# Side-chain swaps in a minibinder against RuvA

A proline stands in a loop of the target, just past the end of a strand and followed by a glycine. Its nonpolar ring marks one end of a binding site that runs across neighboring helices and is lined with valines and leucines. The target is RuvA from candidate-phylum bacteria, a subunit of the complex that drives branch migration of Holliday junctions.

Target sequence: MIGSLKGIVSEVLPGFMLLDVDGVGYRVHASVPTLASCVSGEERRLYIHDHVREDSRDLYGFPTAADLAMFERLISISGIGPKAALTLLSVGSVEIIRRAIMAGDIALLTSVPGVGTKTAQKIVLEMKGQLVDEPGESMEDRDVVEALMSLGYASAQARAALKQVDVTVTDTSERIRLALKNLSKR

Starting binder, a helical design of 64 residues: SEKEESIRQKQEILARYYKMFAKTYDAEAIAEELKAVLRLSVKANGFSEEEAQKFWKELQKMMQ

Predicted complex (target, then binder):
Amino acid sequence: MIGSLKGIVSEVLPGFMLLDVDGVGYRVHASVPTLASCVSGEERRLYIHDHVREDSRDLYGFPTAADLAMFERLISISGIGPKAALTLLSVGSVEIIRRAIMAGDIALLTSVPGVGTKTAQKIVLEMKGQLVDEPGESMEDRDVVEALMSLGYASAQARAALKQVDVTVTDTSERIRLALKNLSKR
Amino acid sequence: SEKEESIRQKQEILARYYKMFAKTYDAEAIAEELKAVLRLSVKANGFSEEEAQKFWKELQKMMQ
Repeated sequence: MIGSLKGIVSEVLPGFMLLDVDGVGYRVHASVPTLASCVSGEERRLYIHDHVREDSRDLYGFPTAADLAMFERLISISGIGPKAALTLLSVGSVEIIRRAIMAGDIALLTSVPGVGTKTAQKIVLEMKGQLVDEPGESMEDRDVVEALMSLGYASAQARAALKQVDVTVTDTSERIRLALKNLSKR
Repeated sequence: SEKEESIRQKQEILARYYKMFAKTYDAEAIAEELKAVLRLSVKANGFSEEEAQKFWKELQKMMQ
């Protein structure tokens, strides 16, 4: 399973880019804002959802690990597919979608083609318990906690493990790795 | 208005996307996708349906 790609944007097309990694051109589907921000010839790292089905394999690319985590949570809910999830993430930031889910904003969710009231209710019901707010917690630390919870840890476990990570480590992916290491020692 | 500025920035991104592809690819299909994306952002910022139509007309002008 491909988790990330770093390469040269060789072409940008409607709905996807070609990302050249040492001579291999990967077709990477992405949101409209992500594609609009790409410049041919630039180097770019994308976080990848490797969407493998019996009849197909599609790569979905995101500028941040938080975008990827939200995408994967959304598509895990029956009734929402990759295209609808990409459209939801096109709203801007993950925080907007997060807030809509926490507030139970069914009207916002159903404004996306292919998301009906039943699916929107399911998103709110199932995801509200996975998305957590802690007063005073940074967005970056919340992203780490939510990533650890997506792997099956309780929010209290995830926060305790993150507190053990040296505060001088600022990279979100490295903080996740170190927190996981702390969790595996028990 | 911070919310209006957010929509204006979104309109600029969407117009750029349209101009990248509309001469070579299906301009109508692209426009329909952009309408859906803009409508989502407008609703997320709490604007009315009338305001959403106004923002869409503004974007259509930027796409010309």

All structures and binding verdicts here are computed, and none has been tested by experiment. In each round, a script makes one or more swaps in the template, meaning the best design so far, and the variant is compared with that template.

## Round 1: Tyr17Phe

Tyr17, in the binder's first helix, rests against target Val32, Leu35 and Ala36 and forms a hydrogen bond to the backbone of target Gly15. Phenylalanine keeps the ring but lacks the hydroxyl. Predicted binding strength for this variant is lower than for the template.

Phe17 touches the same nonpolar residues, but the bond to Gly15 is gone. Binder Ile13, Arg16 and Met20 also lose their contacts. The hydroxyl probably helps fix the ring, and with it the helix, against the target. The starting design remains the template.

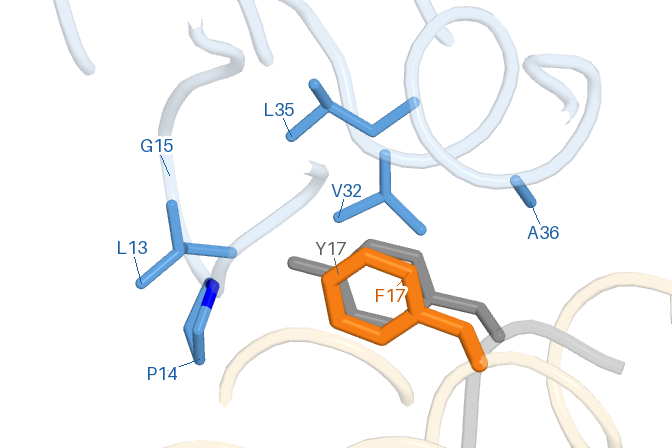
Tyr17Phe near target Gly15, Val32, Leu35 and Ala36, with the old side chain in gray, the new one in orange and target residues in blue. These views use one predicted model apiece and draw its polar contacts as dashes; the text goes by what most predictions agree on, which may be fewer bonds.

## Round 2: Tyr25Ala/Val37Thr

Binder Tyr25 lies in a loop and leans on target Pro14, while Val37, in the second helix, touches target Ser90. If both swaps are introduced, the predicted verdict for binding is essentially no change.

Ala25 has no lasting contact, and Thr37 only grazes Ser90. Binder Asp26 and Ile30 now meet Pro14, which may make up for the missing ring. The separate effects of the swaps are unknown, and neither is kept.

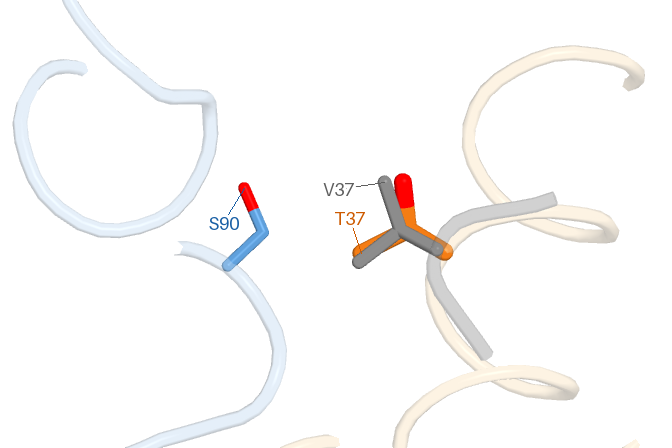
The Val37Thr swap beside target Ser90.

## Round 3: Met20Thr

Met20 reaches from the binder's first helix to Val12 on a target strand. The swap to threonine gives a worse binder in the prediction.

Thr20 makes no stable contact with the target, and binder Ile13 loses touch with target Pro33. Threonine is shorter and more polar than methionine, so it likely cannot span the gap to the valine. Met20 stays.

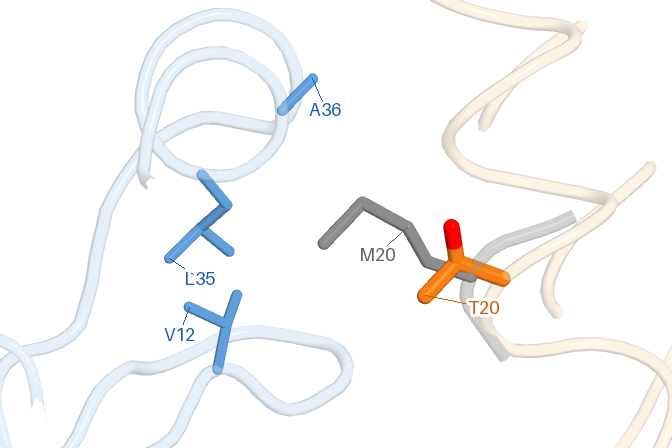
Met20Thr with target Val12, Leu35 and Ala36.

## Round 4: Ser41Ala

Ser41, in the binder's second helix, is hydrogen-bonded to the backbone of target Val91. Computed binding strength for Ser41Ala seems about level with the template.

Alanine cannot form that bond and merely brushes Val91, and the contact between binder Ile13 and target Pro33 again disappears. The serine's bond apparently adds little, perhaps because water serves its hydroxyl about as well as the target does. The template is unchanged.

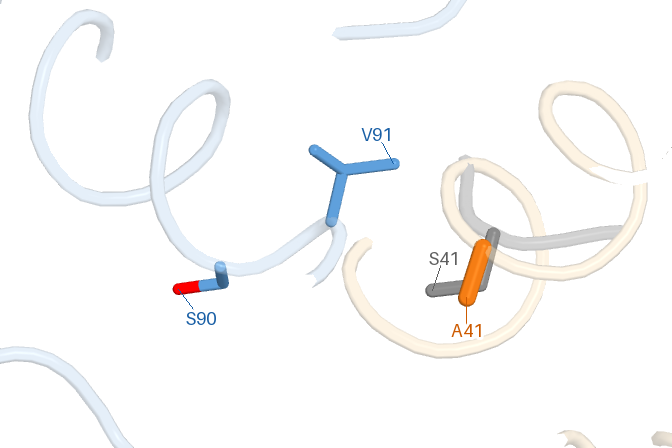
Ser41Ala next to target Ser90 and Val91.

## Round 5: Leu40Lys

Leu40 projects from the binder's second helix into a cluster of target Leu88, Val91, Leu108 and Val112. With lysine introduced here, binding is predicted to be severely impaired.

The variant cannot be placed on the target with confidence, so its contacts are unknown. Burying a charged amino group among nonpolar side chains means stripping away its water with nothing offered in return, which is the likely cause. The swap is discarded.

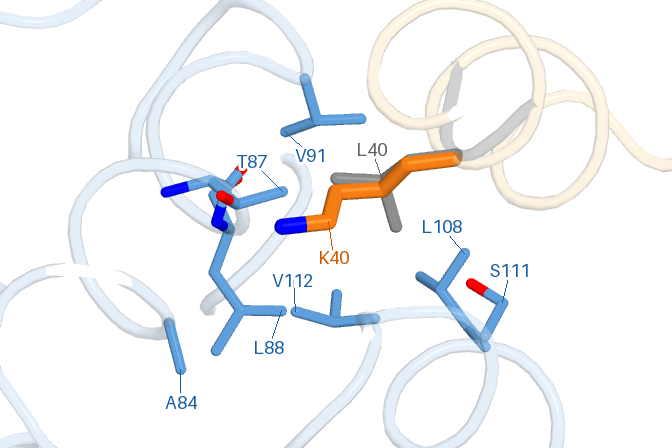
Leu40Lys, with the variant laid onto the earlier design's pose, among target Leu88, Val91, Leu108 and Val112.

## Round 6: Phe21Met

Phe21, in the binder's first helix, covers target Val12, Leu13 and Pro14, where the strand turns into the loop. Methionine in its place yields a weaker predicted binder.

Met21 reaches the same residues, but binder Tyr17 loses its bond to target Gly15, and Ile13 comes away from target Pro33. A rigid ring may brace this region better than a flexible chain can, even when both touch the same partners. Phe21 is retained.

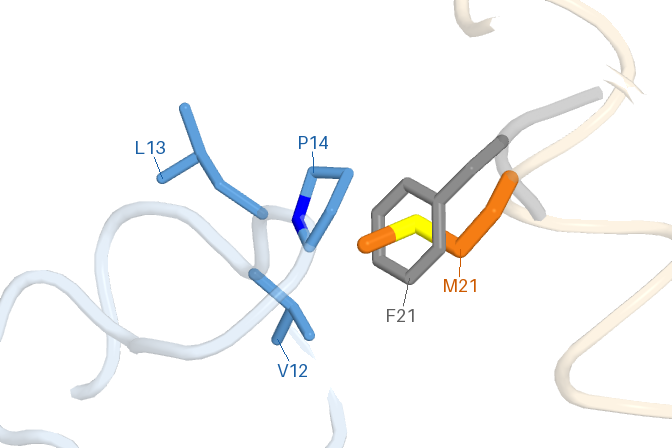
Phe21Met against target Val12, Leu13 and Pro14.

## Round 7: Leu40Ile

Binder Leu40, seated among target Leu88, Val91, Leu108 and Val112, is exchanged for its isomer. Binding strength for the Leu40Ile variant is predicted to be higher than for the template.

Ile40 keeps Val91 and Val112, gives up Leu88 and Leu108, and picks up target Ser111. Those contacts alone do not explain the gain. Unlike lysine, isoleucine preserves the nonpolar character of the position, and its branch nearer the backbone may suit the shape of the surface. This variant becomes the template.

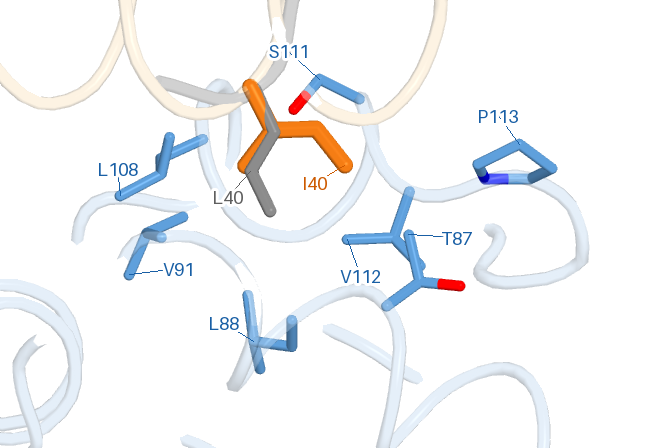
Leu40Ile among target Leu88, Val91, Leu108, Ser111 and Val112.

## Round 8: Tyr17Leu

Leucine replaces binder Tyr17, which bonds to the backbone of target Gly15 and lies against Val32, Leu35 and Ala36. The computed verdict is a large impairment of binding.

No reliable binding arrangement emerges. Leucine lacks both the hydroxyl and the flat ring, and since phenylalanine still settles onto the target, the ring's shape and reach probably matter in addition to the hydrogen bond. The template keeps Tyr17.

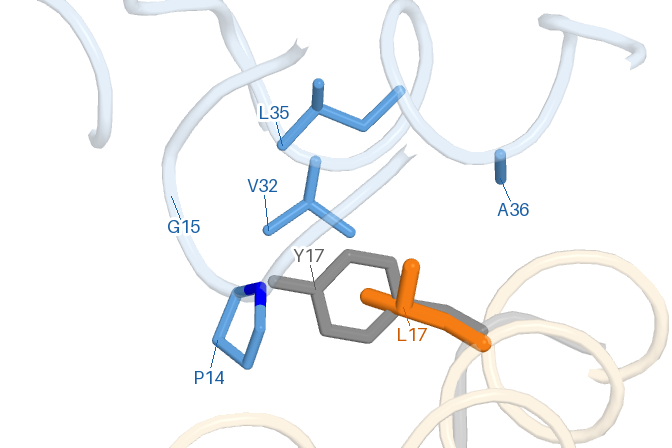
Tyr17Leu near target Gly15, Val32, Leu35 and Ala36.

## Round 9: Ala44Leu

Ala44 sits one helical turn beyond binder Ile40, with its methyl group touching target Leu108. Ala44Leu makes a far better binder, according to the prediction.

Leu44 holds on to Leu108 and extends to target Ile96, while binder Val37 gains a contact with target Val91. The larger side chain seems to fill nonpolar space that alanine leaves empty, shielding more of it from water. The swap joins Leu40Ile in the new template.

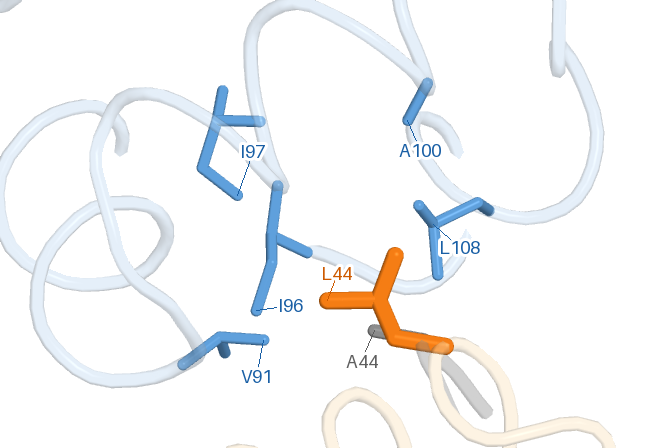
Ala44Leu with target Val91, Ile96 and Leu108.

## Round 10: Tyr17Ile

Isoleucine now takes the place of binder Tyr17, the partner of target Gly15, Val32, Leu35 and Ala36. Expected binding strength for this variant is far below that of the template.

As with leucine, the modelled complex is too uncertain to yield contacts. Neither branched side chain can offer an aromatic face or a hydrogen bond, which suggests that being nonpolar is not enough here. The tyrosine stays.

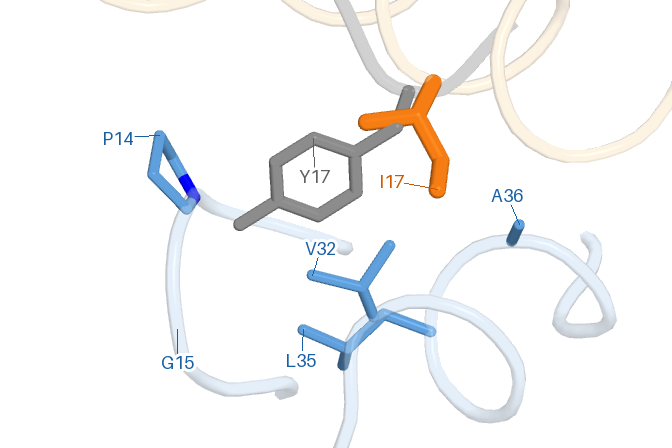
Tyr17Ile near target Gly15, Val32, Leu35 and Ala36.

## Round 11: Lys61Glu

Lys61 belongs to the binder's third helix and has no persistent contact with the target. If glutamate is introduced, binding is predicted to stay much the same.

Glu61 makes no steady contact either. The charge is reversed, but presumably too far from the interface to matter. The swap is not carried forward.

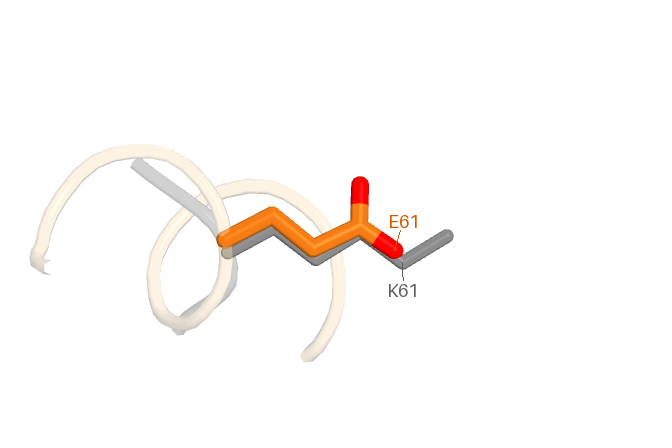
Lys61Glu, with no target residue close enough to be drawn.

## Round 12: Phe55Tyr

Binder Phe55, also in the third helix, lies clear of the target. Phe55Tyr brings no appreciable change in modelled binding.

Tyr55 likewise stays off the interface. The hydroxyl that appears useful at binder position 17 has no target partner here, so its value seems to depend on location. The template stands.

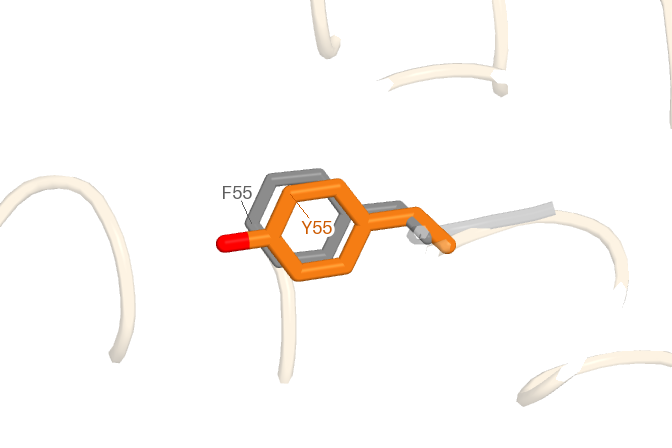
Phe55Tyr, with no target residue near enough to show.

## Round 13: Gln53Glu

Gln53 is another third-helix residue of the binder without a regular partner on the target. Predicted binding strength for Gln53Glu is roughly level with the template.

Glu53 gains no contact. It has nearly the same shape as glutamine, and its charge can probably remain in water. Gln53 is left in place.

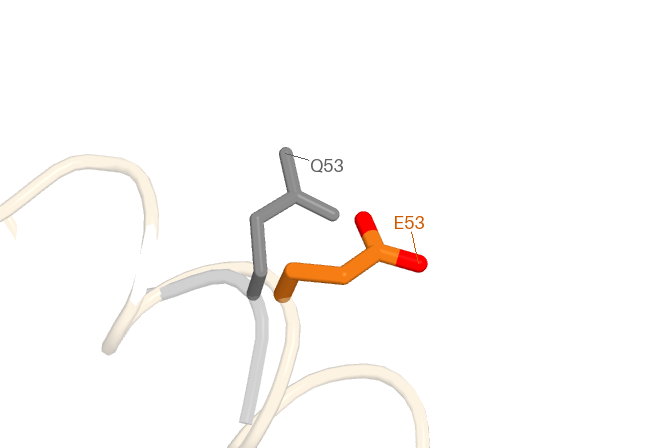
Gln53Glu, with no target residue within drawing range.

## Round 14: Val37Ile/Ser41Ile

These positions lie a turn apart on the binder's second helix. In the template, Val37 touches target Ser90 and Val91, and Ser41 bonds to the backbone of Val91. With both isoleucines introduced, the predicted verdict is an improvement in binding.

Ile37 keeps Ser90 and trades Val91 for target Val32, while Ile41 packs against Val91. The serine's hydrogen bond is lost, as are those from binder Lys10 to the backbone of Ser90 and Val91. Added nonpolar packing plausibly outweighs these losses, in keeping with the small effect of Ser41Ala. Neither swap is tested alone, so the credit belongs to the pair, and both enter the template.

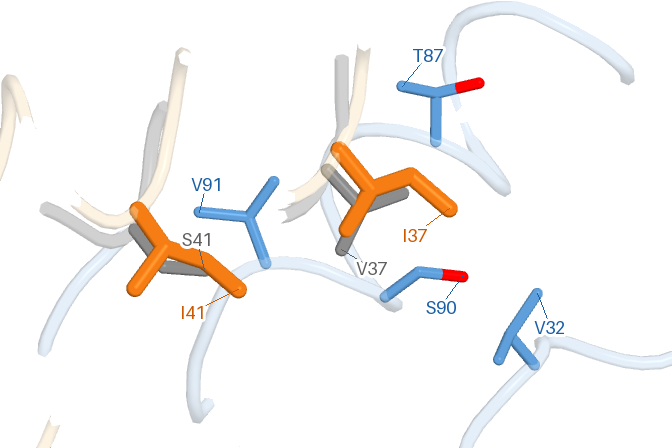
Val37Ile/Ser41Ile with target Val32, Ser90 and Val91.

## Round 15: Leu34Glu

Leu34, in the binder's second helix, rests on target Val32. Leu34Glu is predicted to be a much worse binder.

The variant finds no dependable position on the target. Val32 is also covered by binder Tyr17 and Ile37, so a carboxylate would likely be forced into nonpolar surroundings without a compensating charge. Leu34 is kept.

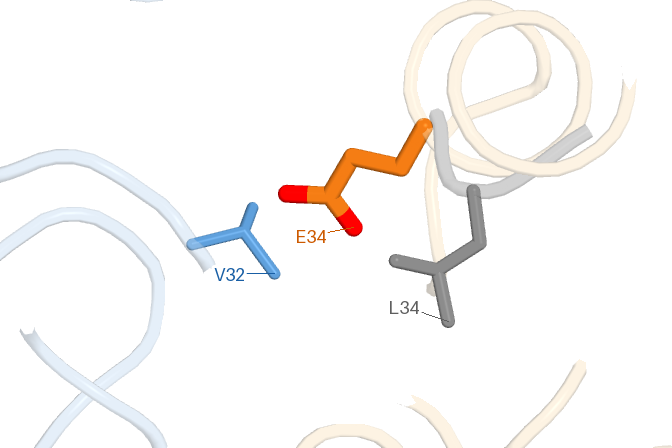
Leu34Glu beside target Val32.

## The resulting design

The best design carries Val37Ile/Leu40Ile/Ser41Ile/Ala44Leu, all in the second helix. Its modelled interface is confident, and its predicted binding is far better than that of the starting design.

Final sequence: SEKEESIRQKQEILARYYKMFAKTYDAEAIAEELKAILRIIVKLNGFSEEEAQKFWKELQKMMQ

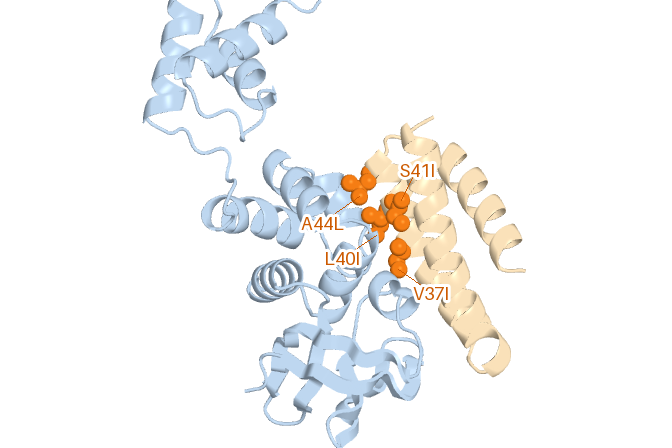
The whole final complex, with the target in pale blue, the binder in pale orange and the side chains that differ from the start as orange spheres.

## What this target wants from a binder

The predictions favor a largely nonpolar interface built from two helices. On the first, they favor tyrosine at position 17, with its ring against target Val32 and Leu35 and its hydroxyl bonded to the backbone of Gly15. Beside it, the long side chain of Met20 and the ring of Phe21 cover the target strand around Val12.

On the second helix, they favor aliphatic side chains. Leu34 covers target Val32, and the isoleucines at 37 and 41, supported only as a pair, span Val32, Ser90 and Val91. Ile40 and Leu44 occupy the patch formed by target Val91, Ile96, Leu108 and Val112, with the enlargement at 44 giving the greatest predicted gain.

The changes to avoid, by the same predictions, are glutamate at binder position 34, lysine at 40, loss of the ring or hydroxyl at 17, a short polar residue at 20 and a flexible chain at 21. The swaps tried in the third helix, away from the target, leave predicted binding about where it was.